Client: What is the target, and where does the binder sit?

Consultant: It is a CRS1/YhbY domain protein from Candidatus Kinetoplastibacterium. The site centers on a helix, the following loop and a strand, flanked by other helices and loops. All structures and binding effects here are computed, not measured.

Client: The target sequence is: MYNTKNTETKNQKHNKLKITSHKLKPIVTISYKGFTLPVHKEIDVALKAHELIKIKINKKEKIEREEIINKICNDLNCTLIKSIGRIIVIYRENIE

The starting antibody Fv, numbered sequentially along each chain, is: VH: QVQLQQSGAELVRPGTSVKISCKASGYILIDMNLGWVKQRPGHGLEWIGDIFTFNGKTNYNEKFKGKATLTADTSSSTAYMQLSSLTSEDSAVYFCATNANHKMYWGQGTTLTVSS VL: DIQMTQSSSSFSVSLGDRTTITCKASEDIDYYLAWFQQKPGNAPRLLISGKSTLQTGVPSRFSGSGSGKDYTLSITSLQTEDVATYYCQQRYKNSKTFGGGTKLEIK

Predicted complex (target, then binder):
């Protein structure tokens, strides 16, 4: 069975996550108050429950949104899958 | 398991440049946020900056703008840090790190010695 | 730039005791505070992010607290493997400044 080595490439996994994300609705919205401690905890809970989530960032300036994305990924140890306008998709595989 | 493998130790002359690499292996993780840390003996830790390998977006500590240039090659899962106009103050161990899968993963460190 | 001050550079405590390591920021950093552990010859290890969020695989004897400019790392029931240098880091601004470090020794 020479085709039984069905090893996903990193691009295949990334593309599957991106495709799956198109069906998602944002479940967390980051308001003008930014990435507050309550929001940090809310996103952590959402990642634990769903692994792949969509977030809306209500900040006008691209620089402000990029700063928030950096903080989310660094503080919650998650991967940025997609970033378009005010919408991002983040992923964190559950270990347990 | 994510593993970060850094390029080997470097001994260079002042005024030159060096490029340190950090390759992710052992796991398929496309969109890393790869950070870089400097540690001089007796001086603790300094954050240099980070880069999202997905789109090449960088975020620098202002102190290191003009000194460090961060790049990434997504096809090889490798990030690079170039240090320019080297002086003895650039002699340090440099670490790469990434946040993913509930924790922070670190490279083994690259020792840079700038000597005349 | 934001300065991070760890007032004690080192101290010794007994096995099984509780200890606290303090970190003071030169300006309000909200809750954007991380704690790292580093043993000689190794890369740092992230223990806590967002002032109090314990990282996966870190023993529950570690905890973080604080607000504004003042933050603490608490270690209860000290173990021999806790001998290390501990650094705080602010993640409020892009400089992401580290404190000078606190070396913890066990008597």
């Amino acid at each position: 069975m020479y085709n039984t080595k069905n090893t996903e490439t990193k691009n295949q996994k990334h593309n599957k996550l991106k495709i799956t994300s198109h069906k998602l609705k944002p479940i967390v919205t980051i308001s003008y108050k930014g990435f507050t401690l309550p929001v940090h905890k809310e996103i952590d809970v959402a990642l634990k429950a769903h692994e792949l989530i969509k977030i809306k960032i209500n900040k006008k300036e691209k620089i402000e949104r990029e700063e928030i994305i950096n903080k989310i990924c660094n503080d919650l140890n998650c991967t940025l899958i997609k970033s378009i306008g005010r919408i991002i998709v983040i992923y964190r595989e559950n270990i347990e | 398991q994510v593993q970060l493998q850094q390029s080997g130790a470097e001994l260079v002359r002042p005024g030159t440049s060096v490029k340190i690499s950090c390759k992710a292996s052992g796991y398929i993780l496309i969109d890393m946020n790869l950070g870089w840390v400097k540690q001089r003996p007796g001086h603790g830790l300094e954050w240099i900056g980070d880069i999202f390998t997905f789109n090449g977006k960088t975020n620098y500590n202002e102190k290191f703008k003009g000194k460090a240039t961060l790049t990434a090659d997504t096809s090889s899962s490798t990030a690079y840090m170039q240090l320019s106009s080297l002086t003895s103050e650039d002699s340090a161990v440099y670490f790469c790190a990434t946040n993913a899968n509930h924790k922070m993963y670190w490279g083994q460190g690259t020792t840079l010695t700038v000597s005349s | 730039d934001i300065q991070m001050t760890q007032s004690s550079s080192s101290f010794s405590v007994s096995l099984g005791d509780r200890t606290t390591i303090t970190c003071k920021a030169s300006e309000d950093i909200d809750y954007y505070l991380a704690w790292f552990q580093q043993k000689p010859g190794n890369a740092p290890r992230l223990l806590i992010s967002g002032k109090s969020t314990l990282q996966t695989g870190v023993p529950s004897r570690f905890s973080g607290s604080g607000s504004g400019k003042d933050y603490t790392l608490s270690i209860t029931s000290l173990q021999t493997e806790d001998v290390a240098t501990y650094y705080c880091q602010q993640r409020y601004k892009n400089s992401k400044t580290f404190g000078g470090g606190t070396k913890l020794e066990i008597k």

Does VL Tyr31Lys + VL Ser49Ile strengthen binding?

Consultant: No, predicted binding weakens sharply. Originally, VL Tyr31 in CDR-L1 lies against target Thr36, Leu37 and His40 and hydrogen-bonds to the backbone nearby, while framework VL Ser49 bonds to target Asp75's backbone. The variant cannot be placed reliably, and either loss could be responsible.

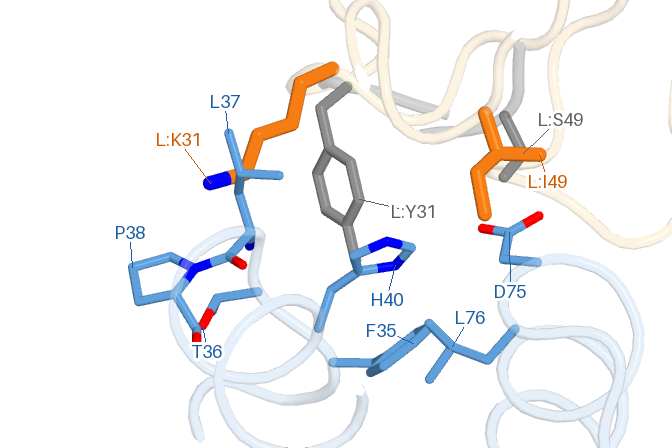
VL Tyr31Lys + VL Ser49Ile overlaid on the earlier pose near target Leu37 and Asp75, with old side chains gray, new ones orange and target residues blue. In every panel, a dashed line is a polar contact in that particular model; the text goes by what most predictions agree on, which may be fewer bonds.

Client: With VH Lys57Arg + VL Ser49Leu, is the binder less sticky?

Consultant: Yes, much less in the prediction. VH Lys57 in CDR-H2 forms a salt bridge with target Glu66. Arginine keeps the charge, so suspicion falls on leucine replacing the small VL serine, though the pose is too uncertain to tell.

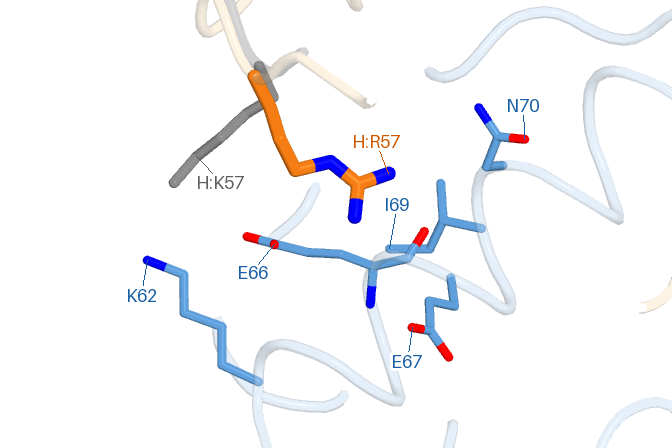
VH Lys57Arg overlaid on the earlier pose near target Glu66.

Client: Where does VH Phe54Ser + VL Tyr92Trp stand against the running best?

Consultant: Behind it in predicted binding. In CDR-H2, a glancing contact shifts from target Ile81 to Leu80. In CDR-L3, tryptophan keeps the backbone bond to target Lys71. The contacts don't explain the decline.

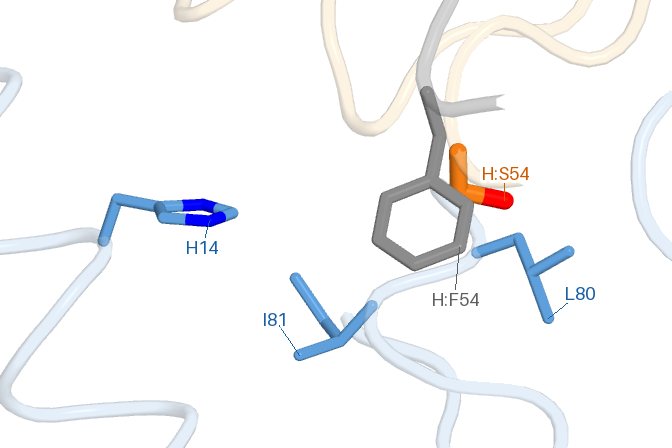
VH Phe54Ser near target Leu80 and Ile81.

Client: Evaluate VH Asn99Ser + VH His102Gly + VL Tyr92Asp.

Consultant: It is expected to underperform. In CDR-H3, serine keeps target Asn77 but lets go of Asn74, perhaps being too short. Glycine retains the backbone bonds to target Asn77 while losing Arg92, Glu93 and Ile95. VL Asp92 adds a salt bridge to target Lys71, apparently insufficient compensation.

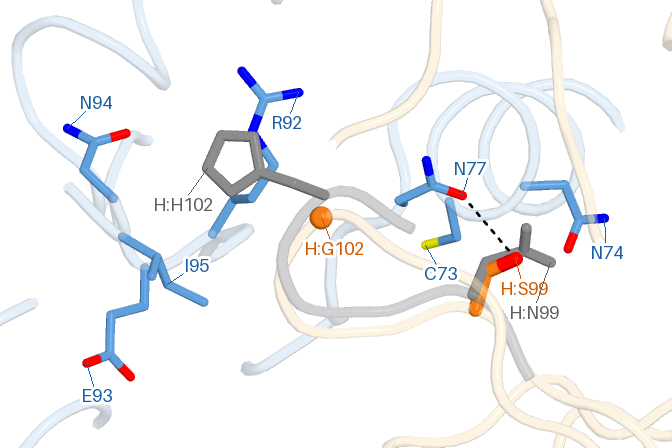
VH Asn99Ser + VH His102Gly near target Asn74, Asn77 and Arg92.

Client: Is binding gained or reduced with VH Phe54Gly + VL Lys96Pro?

Consultant: Greatly reduced, as modelled. Neither new residue holds the target. Target Asn70 loses its hydrogen bonds from both VL Lys96 in CDR-L3 and VH Asp50, suggesting a disturbed polar cluster.

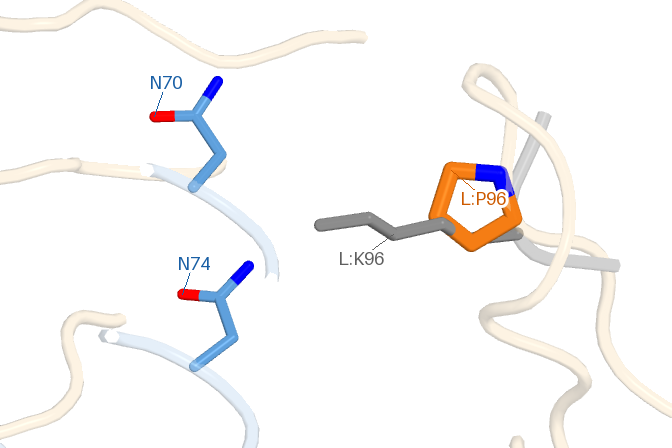
VL Lys96Pro near target Asn70 and Asn74.

Client: Does VH Asp31Gly + VL Gln55Glu bring stronger binding?

Consultant: No, predicted binding falls steeply. In CDR-H1, glycine loses aspartate's bond to target His14 and only skims Leu80. In CDR-L2, glutamate loses glutamine's bond to target Asn77, possibly because it cannot donate hydrogen bonds. VL Ser49 and VL Arg91 also lose their bonds to the target backbone.

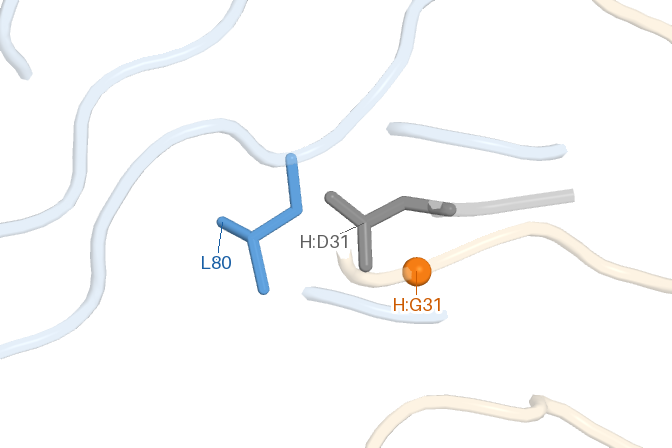
VH Asp31Gly near target Leu80, with the old binder overlaid on the new pose.

Client: Does stickiness drop with VH Asn101Asp + VL Tyr31Gly + VL Tyr92Trp?

Consultant: Yes, the predicted drop is large, and no dependable pose emerges. VH Asn101 and VL Tyr92 bind through their backbones, to target Asn77 and Lys71. Removing VL Tyr31's ring sacrifices side-chain packing, a plausible but unisolated cause.

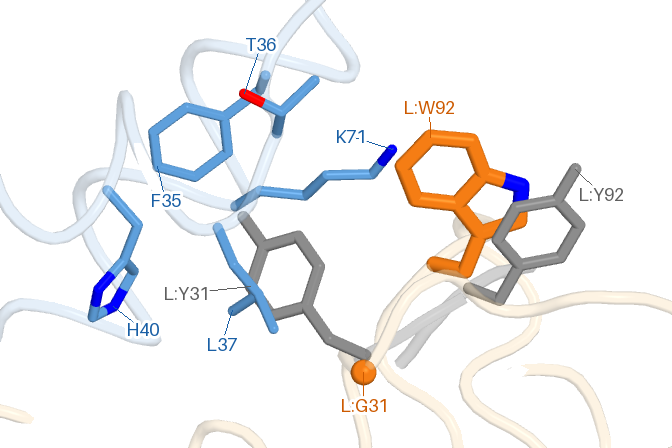
VL Tyr31Gly + VL Tyr92Trp near target Leu37, His40 and Lys71.

Client: Where does VH Ile30His + VL Ser49Lys + VL Lys96Leu land?

Consultant: Far behind the running best in the calculations. The original residues contact target His14, Asp75 and Asn70, respectively. The new arrangement is unclear, but leucine cannot supply lysine's hydrogen bond, and lysine may crowd the serine's space.

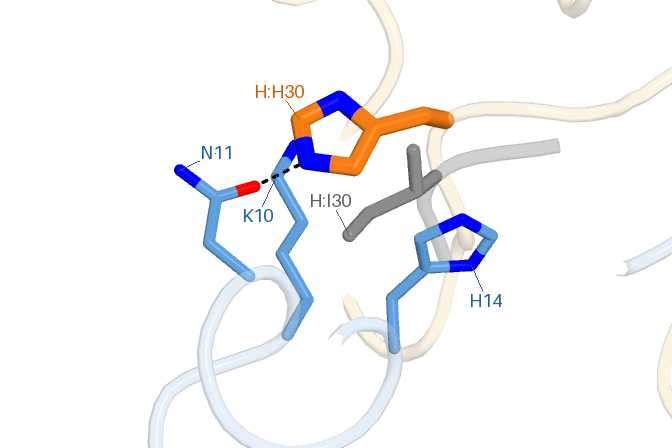
VH Ile30His near target Lys10 and His14.

Client: How do you assess VH Asn101Arg + VH Lys103Thr?

Consultant: It is predicted to roughly match the running best. In CDR-H3, arginine preserves the backbone pairing with target Asn77 and adds a salt bridge to Glu93, while VH position 103 only brushes target Asn77 either way. An extra charge pair need not pay, perhaps because water competes for it. The starting design stays.

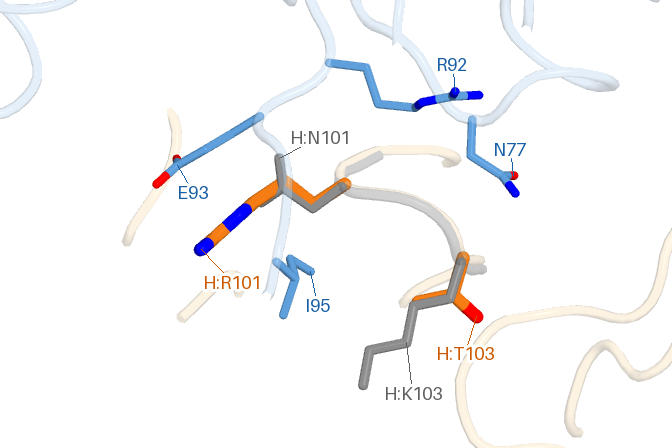
VH Asn101Arg + VH Lys103Thr near target Asn77 and Glu93.

Client: Does VH Phe54Met + VL Ser49Gln gain or lose binding?

Consultant: It loses heavily in the prediction, with no trustworthy placement. VH Phe54 contributes little contact to begin with. Even polar glutamine accompanies a decline at VL position 49, suggesting that size matters beside target Asp75, though that position never changes alone.

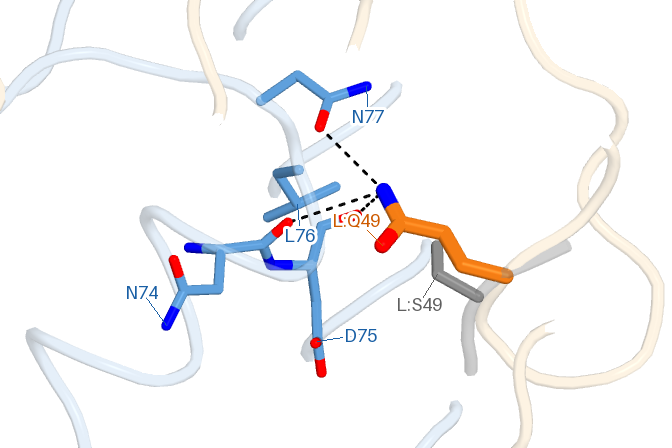
VL Ser49Gln near target Asp75 and Asn77.

Client: Is binding stronger with VL Tyr31Leu + VL Tyr32Lys?

Consultant: No, computed binding is far weaker, and the pose is uncertain. Both tyrosines hydrogen-bond to target Phe35's backbone, and VL Tyr32 rests against target Phe35 and Lys71. Leucine may not replace VL Tyr31's broad ring, and the new lysine could repel target Lys71.

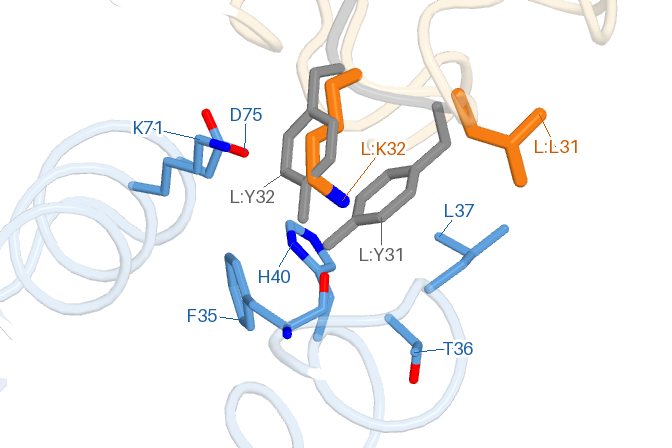
VL Tyr31Leu + VL Tyr32Lys overlaid on the earlier pose near target Phe35 and Lys71.

Client: Is the binder less sticky with VH Asp31Pro + VL Thr56Gly?

Consultant: No, it is predicted to be stickier, and becomes the running best. Proline keeps target Leu80 but drops the His14 bond, and VH Leu29 gains target Tyr91. Glycine gives up a faint touch on target Ile95. VH Asp50 and VH Phe52 lose target Asn70, so contacts alone don't explain the gain; proline may stiffen CDR-H1.

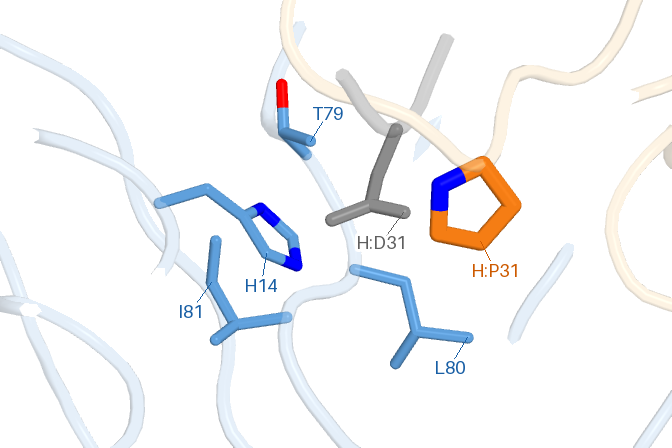
VH Asp31Pro near target His14 and Leu80.

Client: How does VH Phe54Ile + VH His102Gly compare with that?

Consultant: It comes out ahead in predicted binding, and both swaps carry forward. Isoleucine nestles against target Leu80 and Ile81, where phenylalanine has no lasting contact, so its branched shape may fit better. Glycine surrenders target Arg92 and Glu93 but pairs with Asn77's backbone. The VH contacts to target Asn70 return. Since VH His102Gly also appears in an earlier losing step, its partners seem to matter.

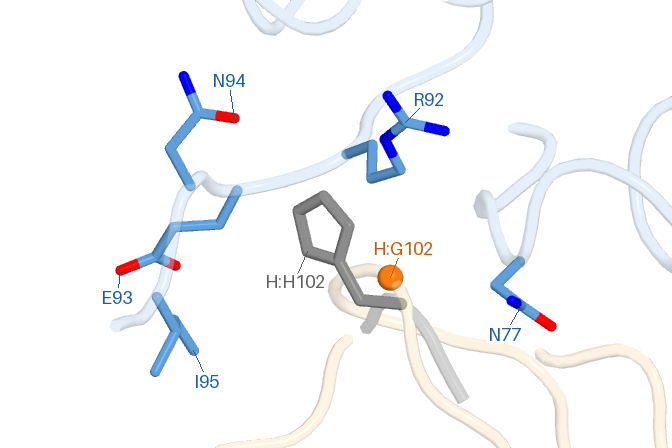
VH His102Gly near target Asn77, Arg92 and Glu93.

Client: Evaluate VH Phe52Asn + VH Asn99Ser.

Consultant: It is expected to underperform badly. VH Phe52 in CDR-H2 covers target Ile69, Asn70, Cys73 and Leu80, a largely nonpolar patch that asparagine abandons. Serine again loses target Asn74, and neighboring contacts slip too. Uncovering the patch is a likely contributor.

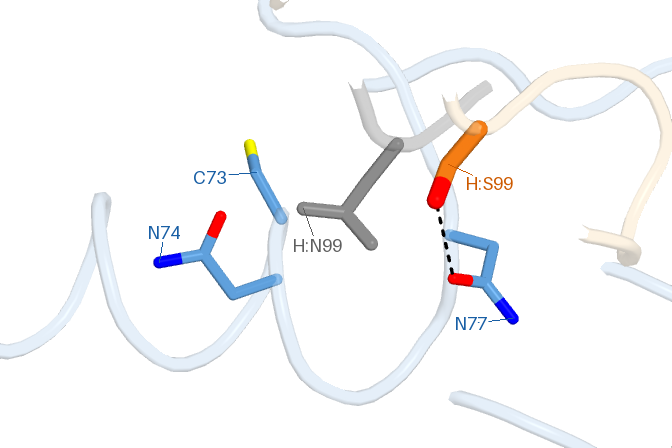
VH Asn99Ser near target Asn74 and Asn77.

Client: Is binding gained or reduced with VH Ile28Pro + VH Asn55Leu + VL Tyr32Leu?

Consultant: Gained, as modelled, making this the running best. Proline in CDR-H1 settles against target Lys10 and His14, where isoleucine only grazes Lys10. VH Leu55 reaches target Leu80, which asparagine does not hold. VL Leu32 keeps target Phe35 and Lys71 without tyrosine's hydrogen bond. Added nonpolar packing may explain the gain, but the swaps share the credit.

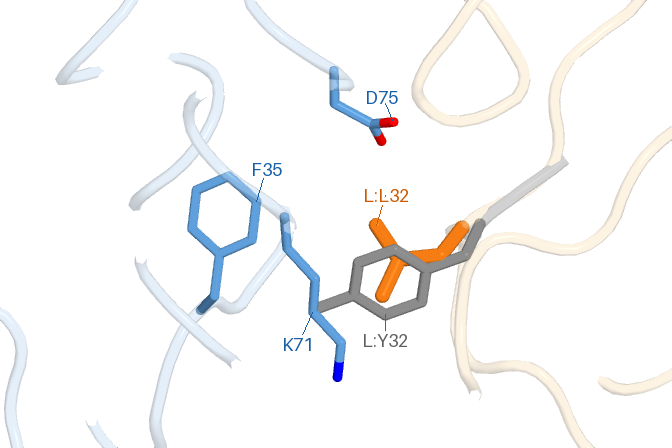
VL Tyr32Leu near target Phe35 and Lys71.

Client: Does VH Tyr27Ile + VH Pro31Ile strengthen binding?

Consultant: No, predicted binding is about level, and neither swap is kept. VH Ile31 extends proline's contact with target Thr79 to His14, Leu80 and Ile81. VH Ile27 loses tyrosine's bond and packing with target Thr79. These effects may cancel.

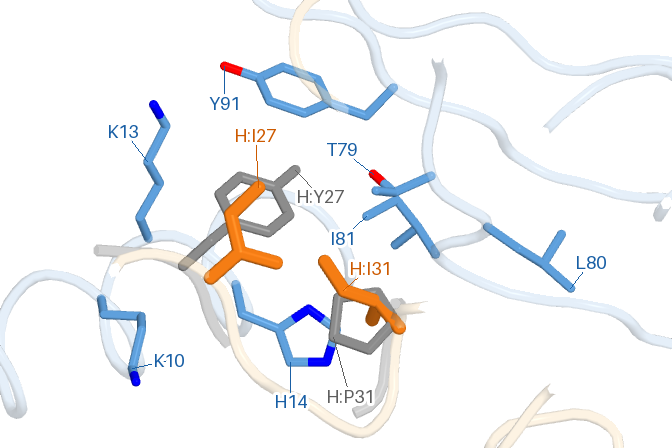
VH Tyr27Ile + VH Pro31Ile near target His14, Thr79 and Leu80.

Client: Which design is best overall?

Consultant: The one with VH Ile28Pro + Asp31Pro + Phe54Ile + Asn55Leu + His102Gly and VL Tyr32Leu + Thr56Gly. Its predicted binding is far better than the start's, with a confidently modelled interface.

Its sequence is: VH: QVQLQQSGAELVRPGTSVKISCKASGYPLIPMNLGWVKQRPGHGLEWIGDIFTILGKTNYNEKFKGKATLTADTSSSTAYMQLSSLTSEDSAVYFCATNANGKMYWGQGTTLTVSS VL: DIQMTQSSSSFSVSLGDRTTITCKASEDIDYLLAWFQQKPGNAPRLLISGKSTLQGGVPSRFSGSGSGKDYTLSITSLQTEDVATYYCQQRYKNSKTFGGGTKLEIK

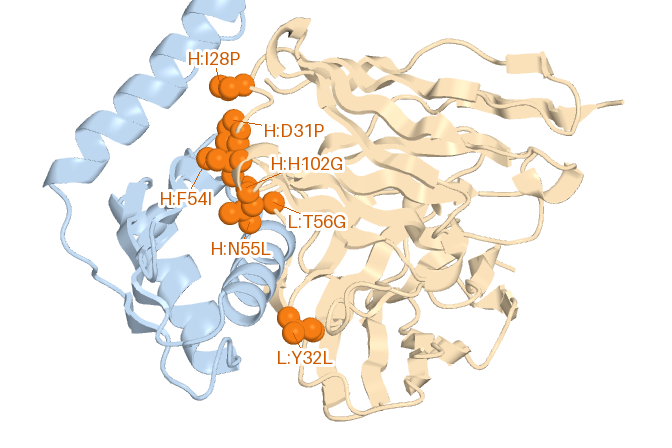
The final complex, with the target pale blue, the binder pale orange and changed side chains as orange spheres.

Client: What does this target want from a binder?

Consultant: The predictions favor nonpolar cover around target Ile69, Leu80 and Ile81, supplied by VH Phe52, Ile54 and Leu55, with prolines in CDR-H1. Near target Phe35, they favor tyrosine at VL 31, while leucine can serve at VL 32.

They also favor keeping the polar core: VH Asp50 and VL Lys96 for target Asn70, VH Asn99 for target Asn74 and Asn77, VL Ser49 and Arg91 for target Asp75, and VL Gln55 for target Asn77. VH 101 and 102 bond to target Asn77 through their backbones and tolerate different side chains.

They argue against enlarging VL Ser49, replacing VL Tyr31 or Lys96, shrinking VH Phe52 or Asn99, and counting on extra salt bridges. Because every step combines swaps, these single-position preferences remain inferences.